# Designing a nanobody against an Oceanospirillaceae PAS domain-containing protein

The target is a PAS domain-containing protein from Oceanospirillaceae.

Target sequence: MTQFEDFEALIGNANVGIHCVDKNGYIIYANAQELETLGYQRDEYIGHHVSEFEVEEGSLQQLMFLLNSMSTLENYPYKVKGKNGIKHIVFHSSIYQKEGEFVHTRCFGNEVDPAIFEVYQRLLAQ

Starting nanobody, the first reference: DVQLQESGGGSVQAGGSLTLSCTASGLIARYSLLGWYRQAPGKERELIATITYDGDAIYKDSVQGRFIITRDNTGDNTKSTVTLQMNRLKPEDTAVYYCNTYNLRTFKYTWGQGTRVTVSS

Predicted structure:
């Protein structure tokens, strides 16, 4: 039976940004698209705390509150500090748990034009 | 599998007006934005206006107050028409204008063929 490619290679070649954040807020994984979108080298992003990339004060706290309360977020607009400026990201995020304990997040994101980002913000507020 | 058909481009003197039109067929209307981008020579394509199914419009600052985007949907959601009324045109508005759809749930963009607008001083 033919097996499909290694799972990590499959995720690493996705045209969507993917990253994972551990229970302490540290980025433990990012695929190539995530790094390219934000403009970081691996050592500038992986191993760093997510608060280093917060743009609007309180936005990370609100994101963390919602994700922990609902376990998933869909089409969630979030600004991220990229190497060369603010990036407008719309993402889906979920929590991976093992034996009932939080292990890390799974975040999948796409950069959008600022005007499209505003549409997502208006839809979220409804 | 959205098909876009654009019309309305052309040449006009500064201060004049033009109306662009685009028909989108095969659209999932409630979750798709319709909009207009433009690309001037040597520049990147930029979003100038977008509009939701329910008529909520968002504009680039440089066209706010001069351009008006409107959307008309069929009741069966198989066709939408988006119109861009461009008033008080300036030479810097010279560009190829692209009709566009964007699906808010799949993140998929589709593009029209483009229509040229030339504004002479």
């Amino acid at each position: 039976m033919t097996q499909f490619e290694d799972f990590e290679a499959l995720i690493g070649n996705a045209n969507v940004g993917i990253h994972c954040v551990d229970k302490n807020g540290y980025i433990i994984y990012a695929n190539a698209q995530e790094l390219e979108t934000l403009g970081y080298q691996r050592d500038e992003y992986i191993g760093h705390h997510v608060s280093e990339f917060e743009v609007e004060e309180g936005s990370l706290q609100q994101l963390m509150f919602l994700l922990n309360s609902m376990s998933t977020l869909e089409n969630y607009p979030y600004k991220v500090k990229g190497k060369n400026g603010i990036k407008h990201i719309v993402f889906h995020s979920s929590i991976y748990q093992k034996e009932g304990e939080f292990v890390h997040t799974r975040c999948f994101g796409n950069e959008v034009d600022p005007a499209i980002f505003e549409v997502y913000q208006r839809l979220l507020a409804q | 599998d959205v098909q876009l058909q654009e019309s309305g481009g052309g040449s006009v003197q500064a201060g004049g007006s033009l109306t662009l039109s685009c028909t989108a067929s095969g659209l999932i209307a409630r979750y798709s934005l319709l909009g207009w981008y433009r690309q001037a020579p040597g520049k990147e394509r930029e979003l100038i206006a977008t509009i939701t199914y329910d008529g909520d419009a968002i504009y680039k600052d440089s066209v706010q107050g001069r351009f008006i985007i409107t959307r008309d949907n069929t009741g069966d959601n198989t066709k939408s028409t988006v119109t861009l009324q461009m008033n008080r045109l300036k030479p810097e508005d010279t560009a190829v204008y692209y009709c566009n759809t964007y699906n808010l749930r799949t993140f998929k963009y589709t593009w029209g063929q483009g229509t040229r607008v030339t504004v002479s001083s």

Structures and outcomes alike are computed, not measured: each effect on binding is a judgement drawn from how a structure prediction model rated the interface. Residues are numbered sequentially along each chain.

## T52R + I58W

What happens when two CDR2 residues of the binder grow, T52 to a charged arginine and I58 to a broad tryptophan?

Result: The pair is strongly disfavored by the calculation, so the reference stays as it was. In the reference, I58 lies against the target's A115, E118, V119 and R122, while T52 only grazes V119. The model finds no dependable placement for the new side chains. The likely problem is bulk at 58, charge beside a valine at 52, or both; the design cannot separate them.

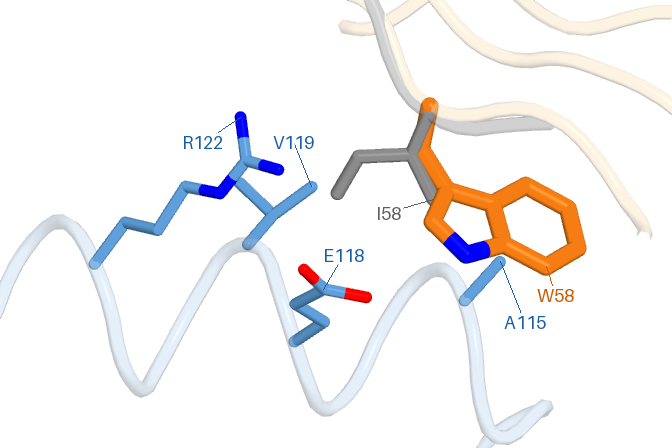
Close-up of I58W laid onto the earlier design's pose, with the old side chain gray, the new one orange and the target's A115, E118, V119 and R122 blue. The close-ups each come from a single predicted structure, whose polar contacts are dashed; the description keeps to bonds found in a majority of the models.

## I58A + L104S + F107Y

Can the binder do with a smaller residue at 58 in CDR2, a small polar one at 104 in CDR3, and an added hydroxyl at 107, also in CDR3?

Result: This triple replacement is predicted to diminish binding severely, and none of it is kept. I58 covers A115, E118, V119 and R122; L104 nestles against V119 and Y120 and also hydrogen-bonds to Y120 through its backbone; F107 sits on V90 and N110. With the replacements, no trustworthy arrangement emerges. Alanine and serine both offer less greasy surface, which probably hurts, though the share of each edit is unknown.

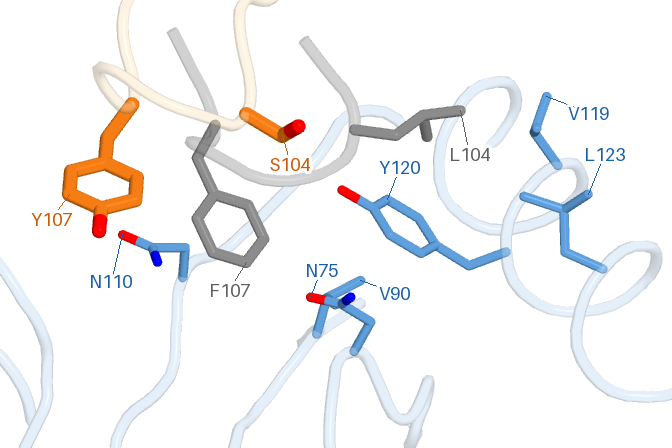
Close-up of F107Y and L104S laid onto the earlier design's pose, with the target's N75, V90, N110, V119, Y120 and L123.

## L104M

Methionine is hydrophobic too, but longer and unbranched. Can it stand in for leucine at CDR3 position 104?

Result: L104M is predicted to be highly deleterious, and the reference keeps its leucine. That leucine touches the target's V119 and Y120, and its backbone hydrogen-bonds to Y120. The methionine version yields no reliable binding position. Since this is a single replacement, the effect belongs to position 104: hydrophobicity alone does not seem to be enough, and leucine's compact, branched shape may matter.

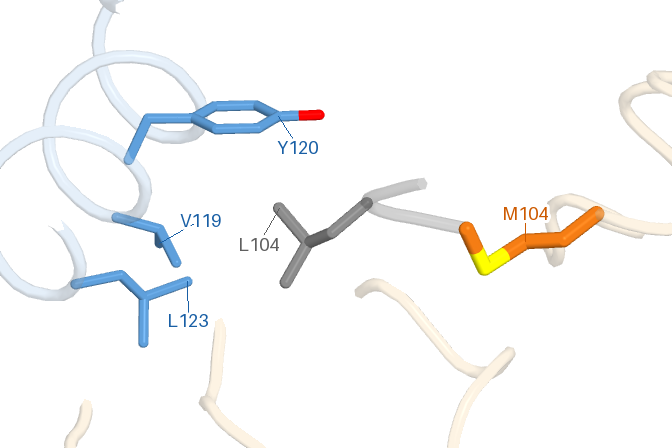
Close-up of L104M laid onto the earlier design's pose, with the target's V119, Y120 and L123.

## A57P + I58Y

How does CDR2 respond to a rigid proline at 57 next to a tyrosine at 58?

Result: The calculation strongly disfavors this pair, and neither edit goes forward. A57 makes only marginal contact with the target's R122, whereas I58 is buried against A115, E118, V119 and R122. The altered loop is not placed with any confidence. Proline restricts the backbone, so it may disturb the loop that carries residue 58, but tyrosine's larger ring could equally be at fault.

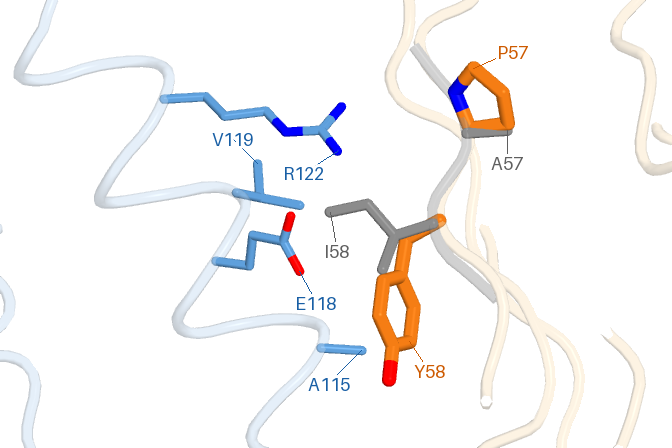
Close-up of I58Y and A57P laid onto the earlier design's pose, with the target's A115, E118, V119 and R122.

## L104M + F107W

If CDR3 carries methionine at 104, does a larger aromatic ring at 107 help it?

Result: Binding is predicted to drop sharply, and the reference does not change. L104 contacts V119 and Y120, with its backbone hydrogen bond to Y120, while F107 rests on V90 and N110. Neither new side chain can be assigned a credible contact. L104M was just as strongly disfavored by itself, so tryptophan at 107 evidently does not rescue it; whether it does harm of its own is not shown.

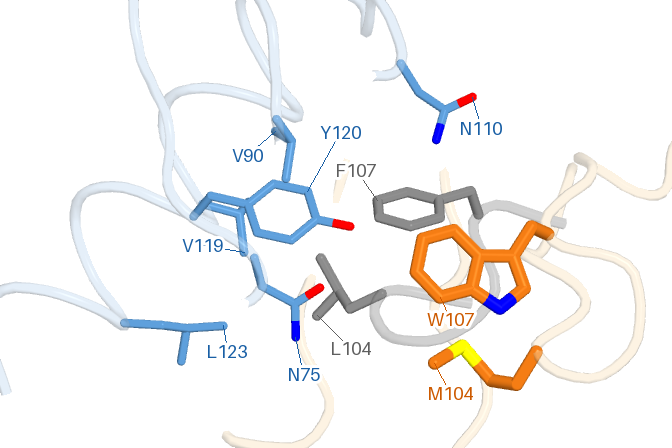
Close-up of F107W and L104M laid onto the earlier design's pose, with the target's N75, V90, N110, V119, Y120 and L123.

## Y102T

Threonine keeps a hydroxyl but loses the aromatic ring. Is that enough at CDR3 position 102?

Result: Y102T is predicted to be strongly deleterious and is dropped. The tyrosine lies on the target's I116 and Y120 and also hydrogen-bonds to Y120. With threonine, the model no longer settles on a way of binding. As the only edit here, it suggests that a small side chain with a hydroxyl cannot replace the broad surface of a ring.

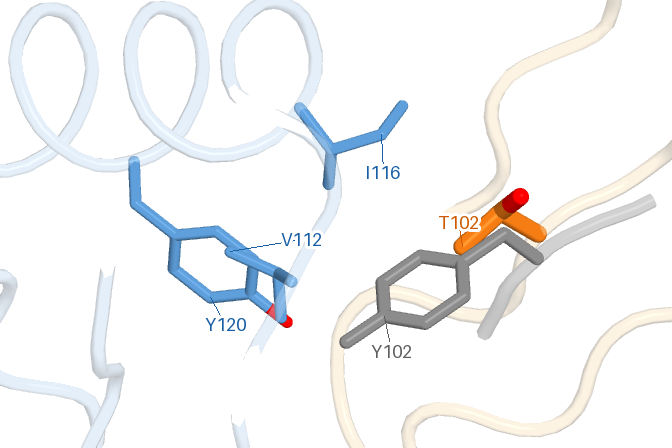
Close-up of Y102T, with the target's V112, I116 and Y120.

## A57G + Y102M

What if 102 becomes a long, flexible hydrophobic residue while CDR2 position 57 loses its methyl group?

Result: The calculation comes down heavily against this design, and the reference stands. Y102 offers the target's I116 and Y120 an aromatic face plus a hydrogen bond to Y120; A57 is only on the fringe, near R122. No firm contacts can be read for the replacements. Methionine has neither ring nor hydroxyl, a plausible reason, although glycine's added flexibility at 57 may contribute.

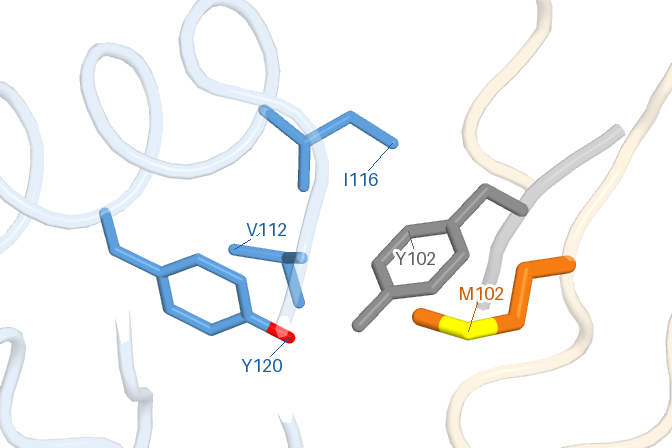
Close-up of Y102M laid onto the earlier design's pose, with the target's V112, I116 and Y120.

## L33Y + Y102L + F107H

Can three contact positions change character together, with tyrosine at 33 in CDR1, and leucine at 102 and histidine at 107 in CDR3?

Result: The combination is predicted to cost a great deal of binding, and nothing from it is retained. L33 packs against I116 and V119, Y102 against I116 and Y120 with a hydrogen bond to Y120, and F107 against V90 and N110. The new trio gives no interface the model trusts. Histidine is more polar than phenylalanine, and leucine lacks tyrosine's ring, so either could weaken CDR3; the design does not say which edit matters most.

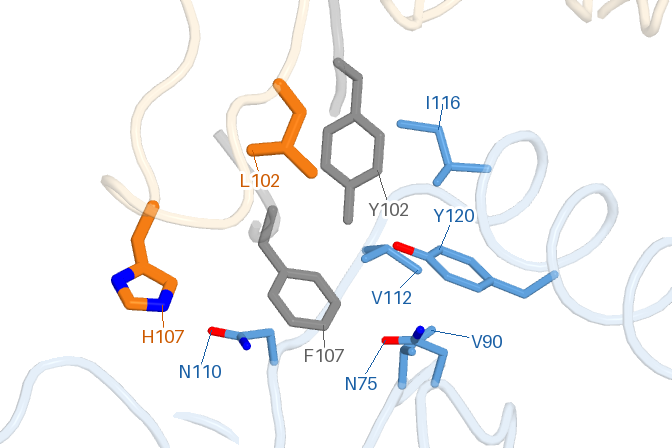
Close-up of F107H and Y102L laid onto the earlier design's pose, with the target's N75, V90, N110, V112, I116 and Y120.

## F107A

How much does the phenylalanine ring at CDR3 position 107 contribute?

Result: Removing it is strongly disfavored by the calculation, so F107 remains. The ring covers the target's V90 and N110, and alanine leaves most of that surface without a partner. The prediction then loses its hold on the binding position. With nothing else altered, the loss points to a real need for side-chain bulk at 107.

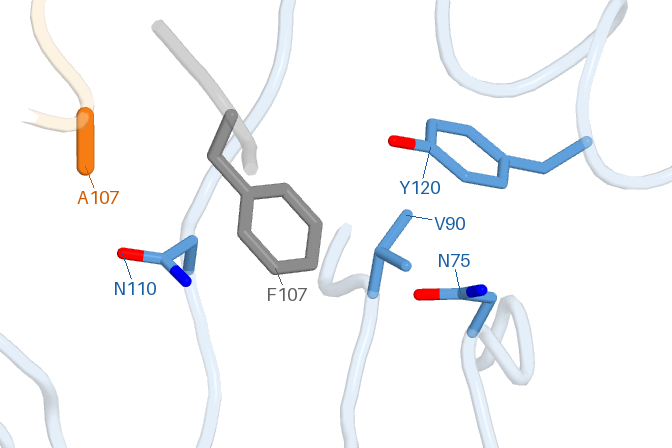
Close-up of F107A laid onto the earlier design's pose, with the target's N75, V90, N110 and Y120.

## N103V + F107V

Would valine, hydrophobic but smaller than phenylalanine, serve at 107 if its CDR3 neighbor 103 also becomes valine?

Result: A large loss of binding is predicted, and both edits are set aside. F107 holds V90 and N110, while N103 makes only slight contact with the target's Y120. After the change, no contact can be stated with confidence. Valine is probably too small to fill the place of a ring, in line with F107A, but the part played by N103V remains open.

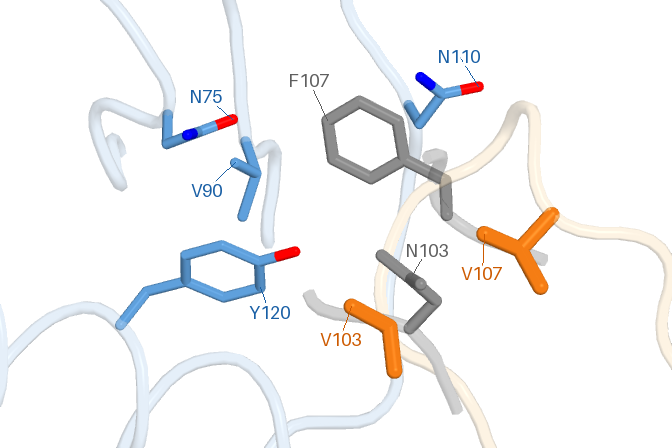
Close-up of F107V and N103V laid onto the earlier design's pose, with the target's N75, V90, N110 and Y120.

## A29S

Does a small polar replacement in CDR1, alanine to serine at 29, make any difference?

Result: A29S is predicted to boost binding, and it is carried into the new reference. Residue 29 has no lasting contact with the target before or after. The one listed shift is elsewhere, and it is a loss: F107 no longer rests on V90. The contacts therefore do not explain the gain.

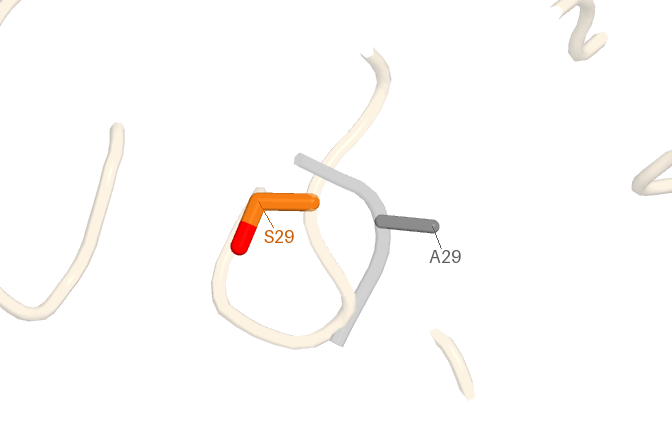
Close-up of A29S, with no target residue near enough to be drawn.

## I58H

With S29 in place, can CDR2 position 58 take a histidine?

Result: I58H is predicted to be severely deleterious, and isoleucine stays. It sits among the target's A115, E118, V119 and R122, a mix of hydrophobic and charged neighbors. The histidine design has no dependable pose. A polar ring is likely a poor match for the hydrophobic part of this patch, and here no second edit clouds the reading.

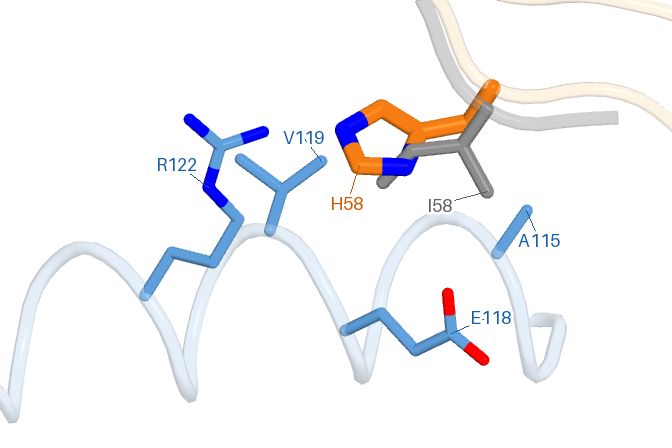
Close-up of I58H, with the target's A115, E118, V119 and R122.

## T52I + I58W + L104Q

Can added hydrophobic surface in CDR2, isoleucine at 52 and tryptophan at 58, go with a polar glutamine at 104 in CDR3?

Result: The calculation strongly disfavors the trio, leaving the reference untouched. T52 now packs on V119, I58 covers A115, E118, V119 and R122, and L104 meets V119 and Y120 while its backbone hydrogen-bonds to Y120. None of these contacts can be confirmed afterwards. Glutamine's polar end suits a hydrophobic contact poorly, and tryptophan may be too large, but T52I cannot be judged from this design.

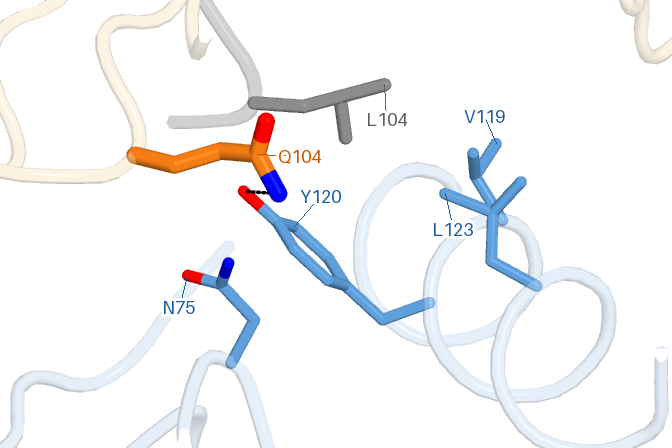
Close-up of L104Q, with the target's N75, V119, Y120 and L123.

## Y102F + Y109R

What follows when CDR3 loses the hydroxyl at 102 and gains a positive charge at 109?

Result: The pair is predicted to diminish binding greatly, and neither edit is adopted. Y102 touches V112, I116 and Y120 and hydrogen-bonds to Y120; Y109 lies on I116. The replacements bring no settled interface. A charged arginine facing an isoleucine is one likely cause, and the missing hydroxyl is another candidate.

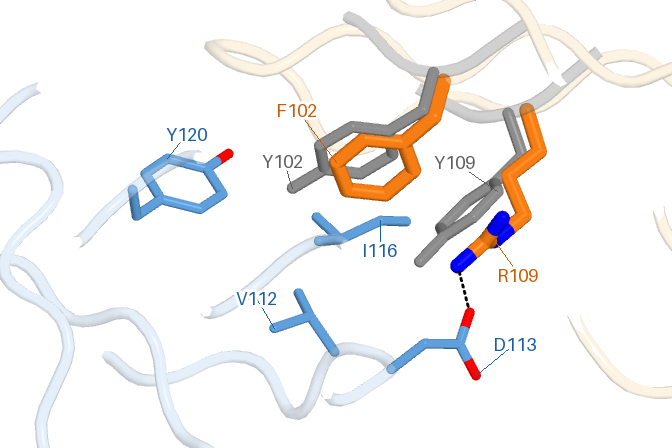
Close-up of Y102F and Y109R, with the target's V112, D113, I116 and Y120.

## I58Y + Y102F

What if a hydroxylated ring enters CDR2 at 58 while the ring at CDR3 position 102 loses its hydroxyl?

Result: This pair is favored by the calculation, and both edits join the reference. Y58 keeps E118 and V119 but gives up A115 and R122. F102 still packs on I116 and Y120, without the hydrogen bond to Y120 or the contact with V112. Elsewhere, F107 gains V90, V112 and Y120, while Y109 leaves I116. The broader contact of F107 may offset the losses; the two edits cannot be credited separately.

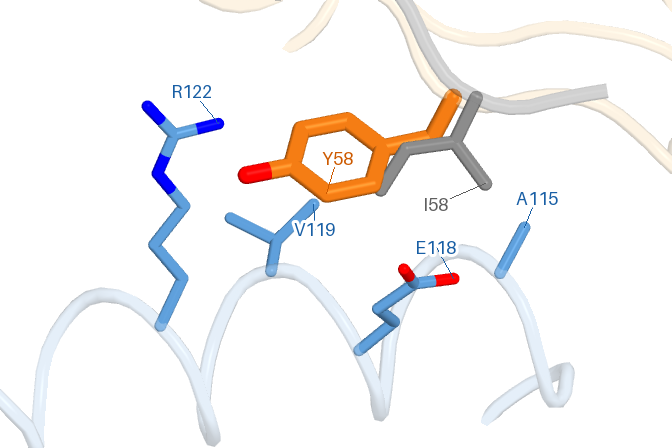
Close-up of I58Y, with the target's A115, E118, V119 and R122.

## F102Y + L104Q

From this new reference, can CDR3 take back the tyrosine at 102 along with a glutamine at 104?

Result: A steep fall in binding is predicted, so F102 and L104 both stay. F102 packs on I116 and Y120, and L104 on V119 and Y120, with its backbone hydrogen bond to Y120. The double replacement leaves no contact the model stands behind. Glutamine in a hydrophobic spot is the likelier burden, since tyrosine at 102 served in earlier references, but this remains an inference.

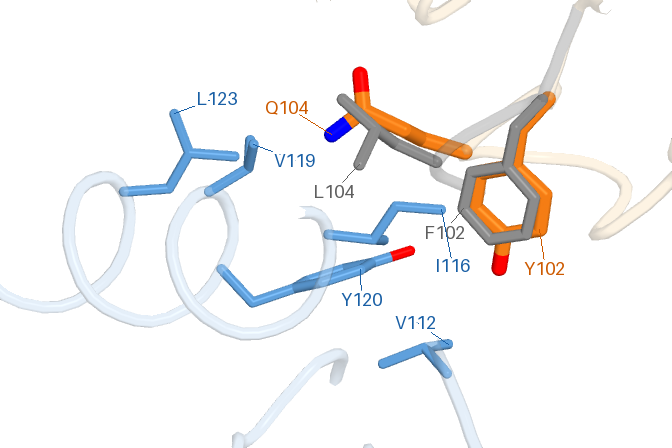
Close-up of L104Q and F102Y laid onto the earlier design's pose, with the target's V112, I116, V119, Y120 and L123.

## T50I + D56L + Y58I

Can CDR2 turn more hydrophobic at three places at once, with isoleucine at 50, leucine at 56, and isoleucine again at 58?

Result: The trio is predicted to be beneficial, and all three edits are carried forward. I50 adds I116 to the A115 contact that T50 already had. L56 packs on R122, which D56 only brushed, and I58 regains A115 while keeping E118 and V119. Y109 also returns to I116, though Y37 loses its packing and hydrogen bond with D113. More hydrophobic surface on the helix probably outweighs that loss, but the gain belongs to the trio as a whole.

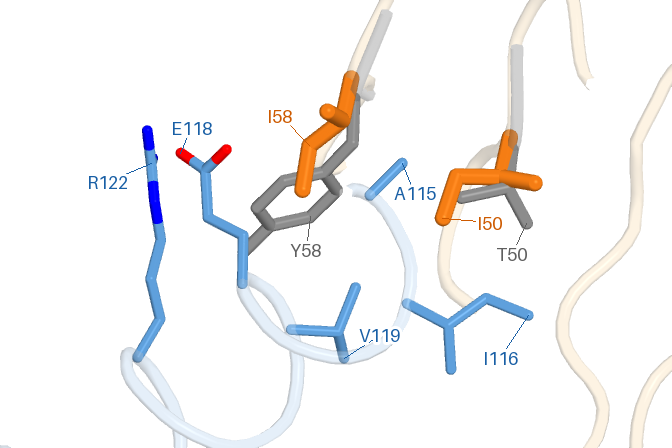
Close-up of Y58I and T50I, with the target's A115, I116, E118, V119 and R122.

## The final design

The last reference is the overall best, and is predicted to bind far better than the start. It differs by A29S, T50I, D56L and Y102F; position 58 is isoleucine once more.

Final sequence: DVQLQESGGGSVQAGGSLTLSCTASGLISRYSLLGWYRQAPGKERELIAIITYDGLAIYKDSVQGRFIITRDNTGDNTKSTVTLQMNRLKPEDTAVYYCNTFNLRTFKYTWGQGTRVTVSS

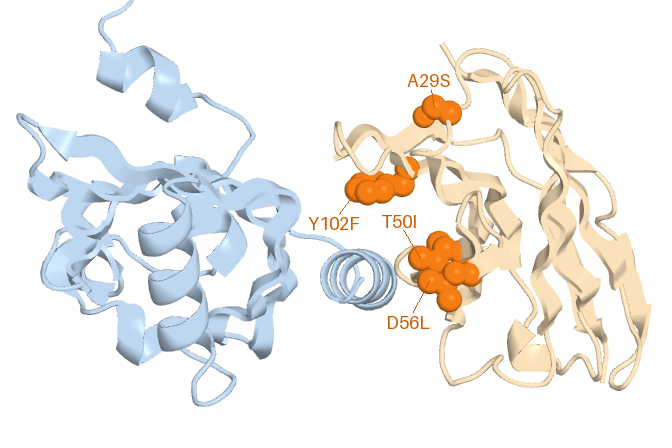
The whole final complex, with the target pale blue, the binder pale orange and the side chains that differ from the start shown as orange spheres.

## What this target wants from a binder

The predictions favor a largely hydrophobic binder surface against the target's helical residues A115, I116, V119 and Y120, with CDR3 reaching across to V90, N110 and V112.

In CDR3, keep leucine at 104. Methionine alone is strongly disfavored, and serine and glutamine appear only in designs that fare badly. Keep phenylalanine at 107: alanine alone is heavily penalized, and no design with valine, histidine, tyrosine or tryptophan there does well. Position 102 calls for an aromatic ring. Threonine alone fails in the calculation, as do the groups containing methionine or leucine, while phenylalanine is favored in company with I58Y.

In CDR2, isoleucine suits 58. Histidine alone is strongly disfavored, and alanine and tryptophan occur only in disfavored groups. Tyrosine is acceptable in one pairing but not beside A57P, so context matters. Hydrophobic residues at 50 and 56 look promising, though they were tested only together with the return to I58.

L33, L47 and Y109 add contacts around I116. Replacing L33 or Y109 was tried only within disfavored groups, and L47 was never changed, so their individual weight is unsettled. The same caution covers changes at 52, 57 and 103. Serine at 29 is favored by itself, for reasons the contacts do not reveal.

Above all, the predictions advise against shrinking the side chains at 102 and 107, or putting polar ones at 58 and, less certainly, 104. Hydrophobic character is not sufficient either: at 104, even methionine is a poor substitute for leucine.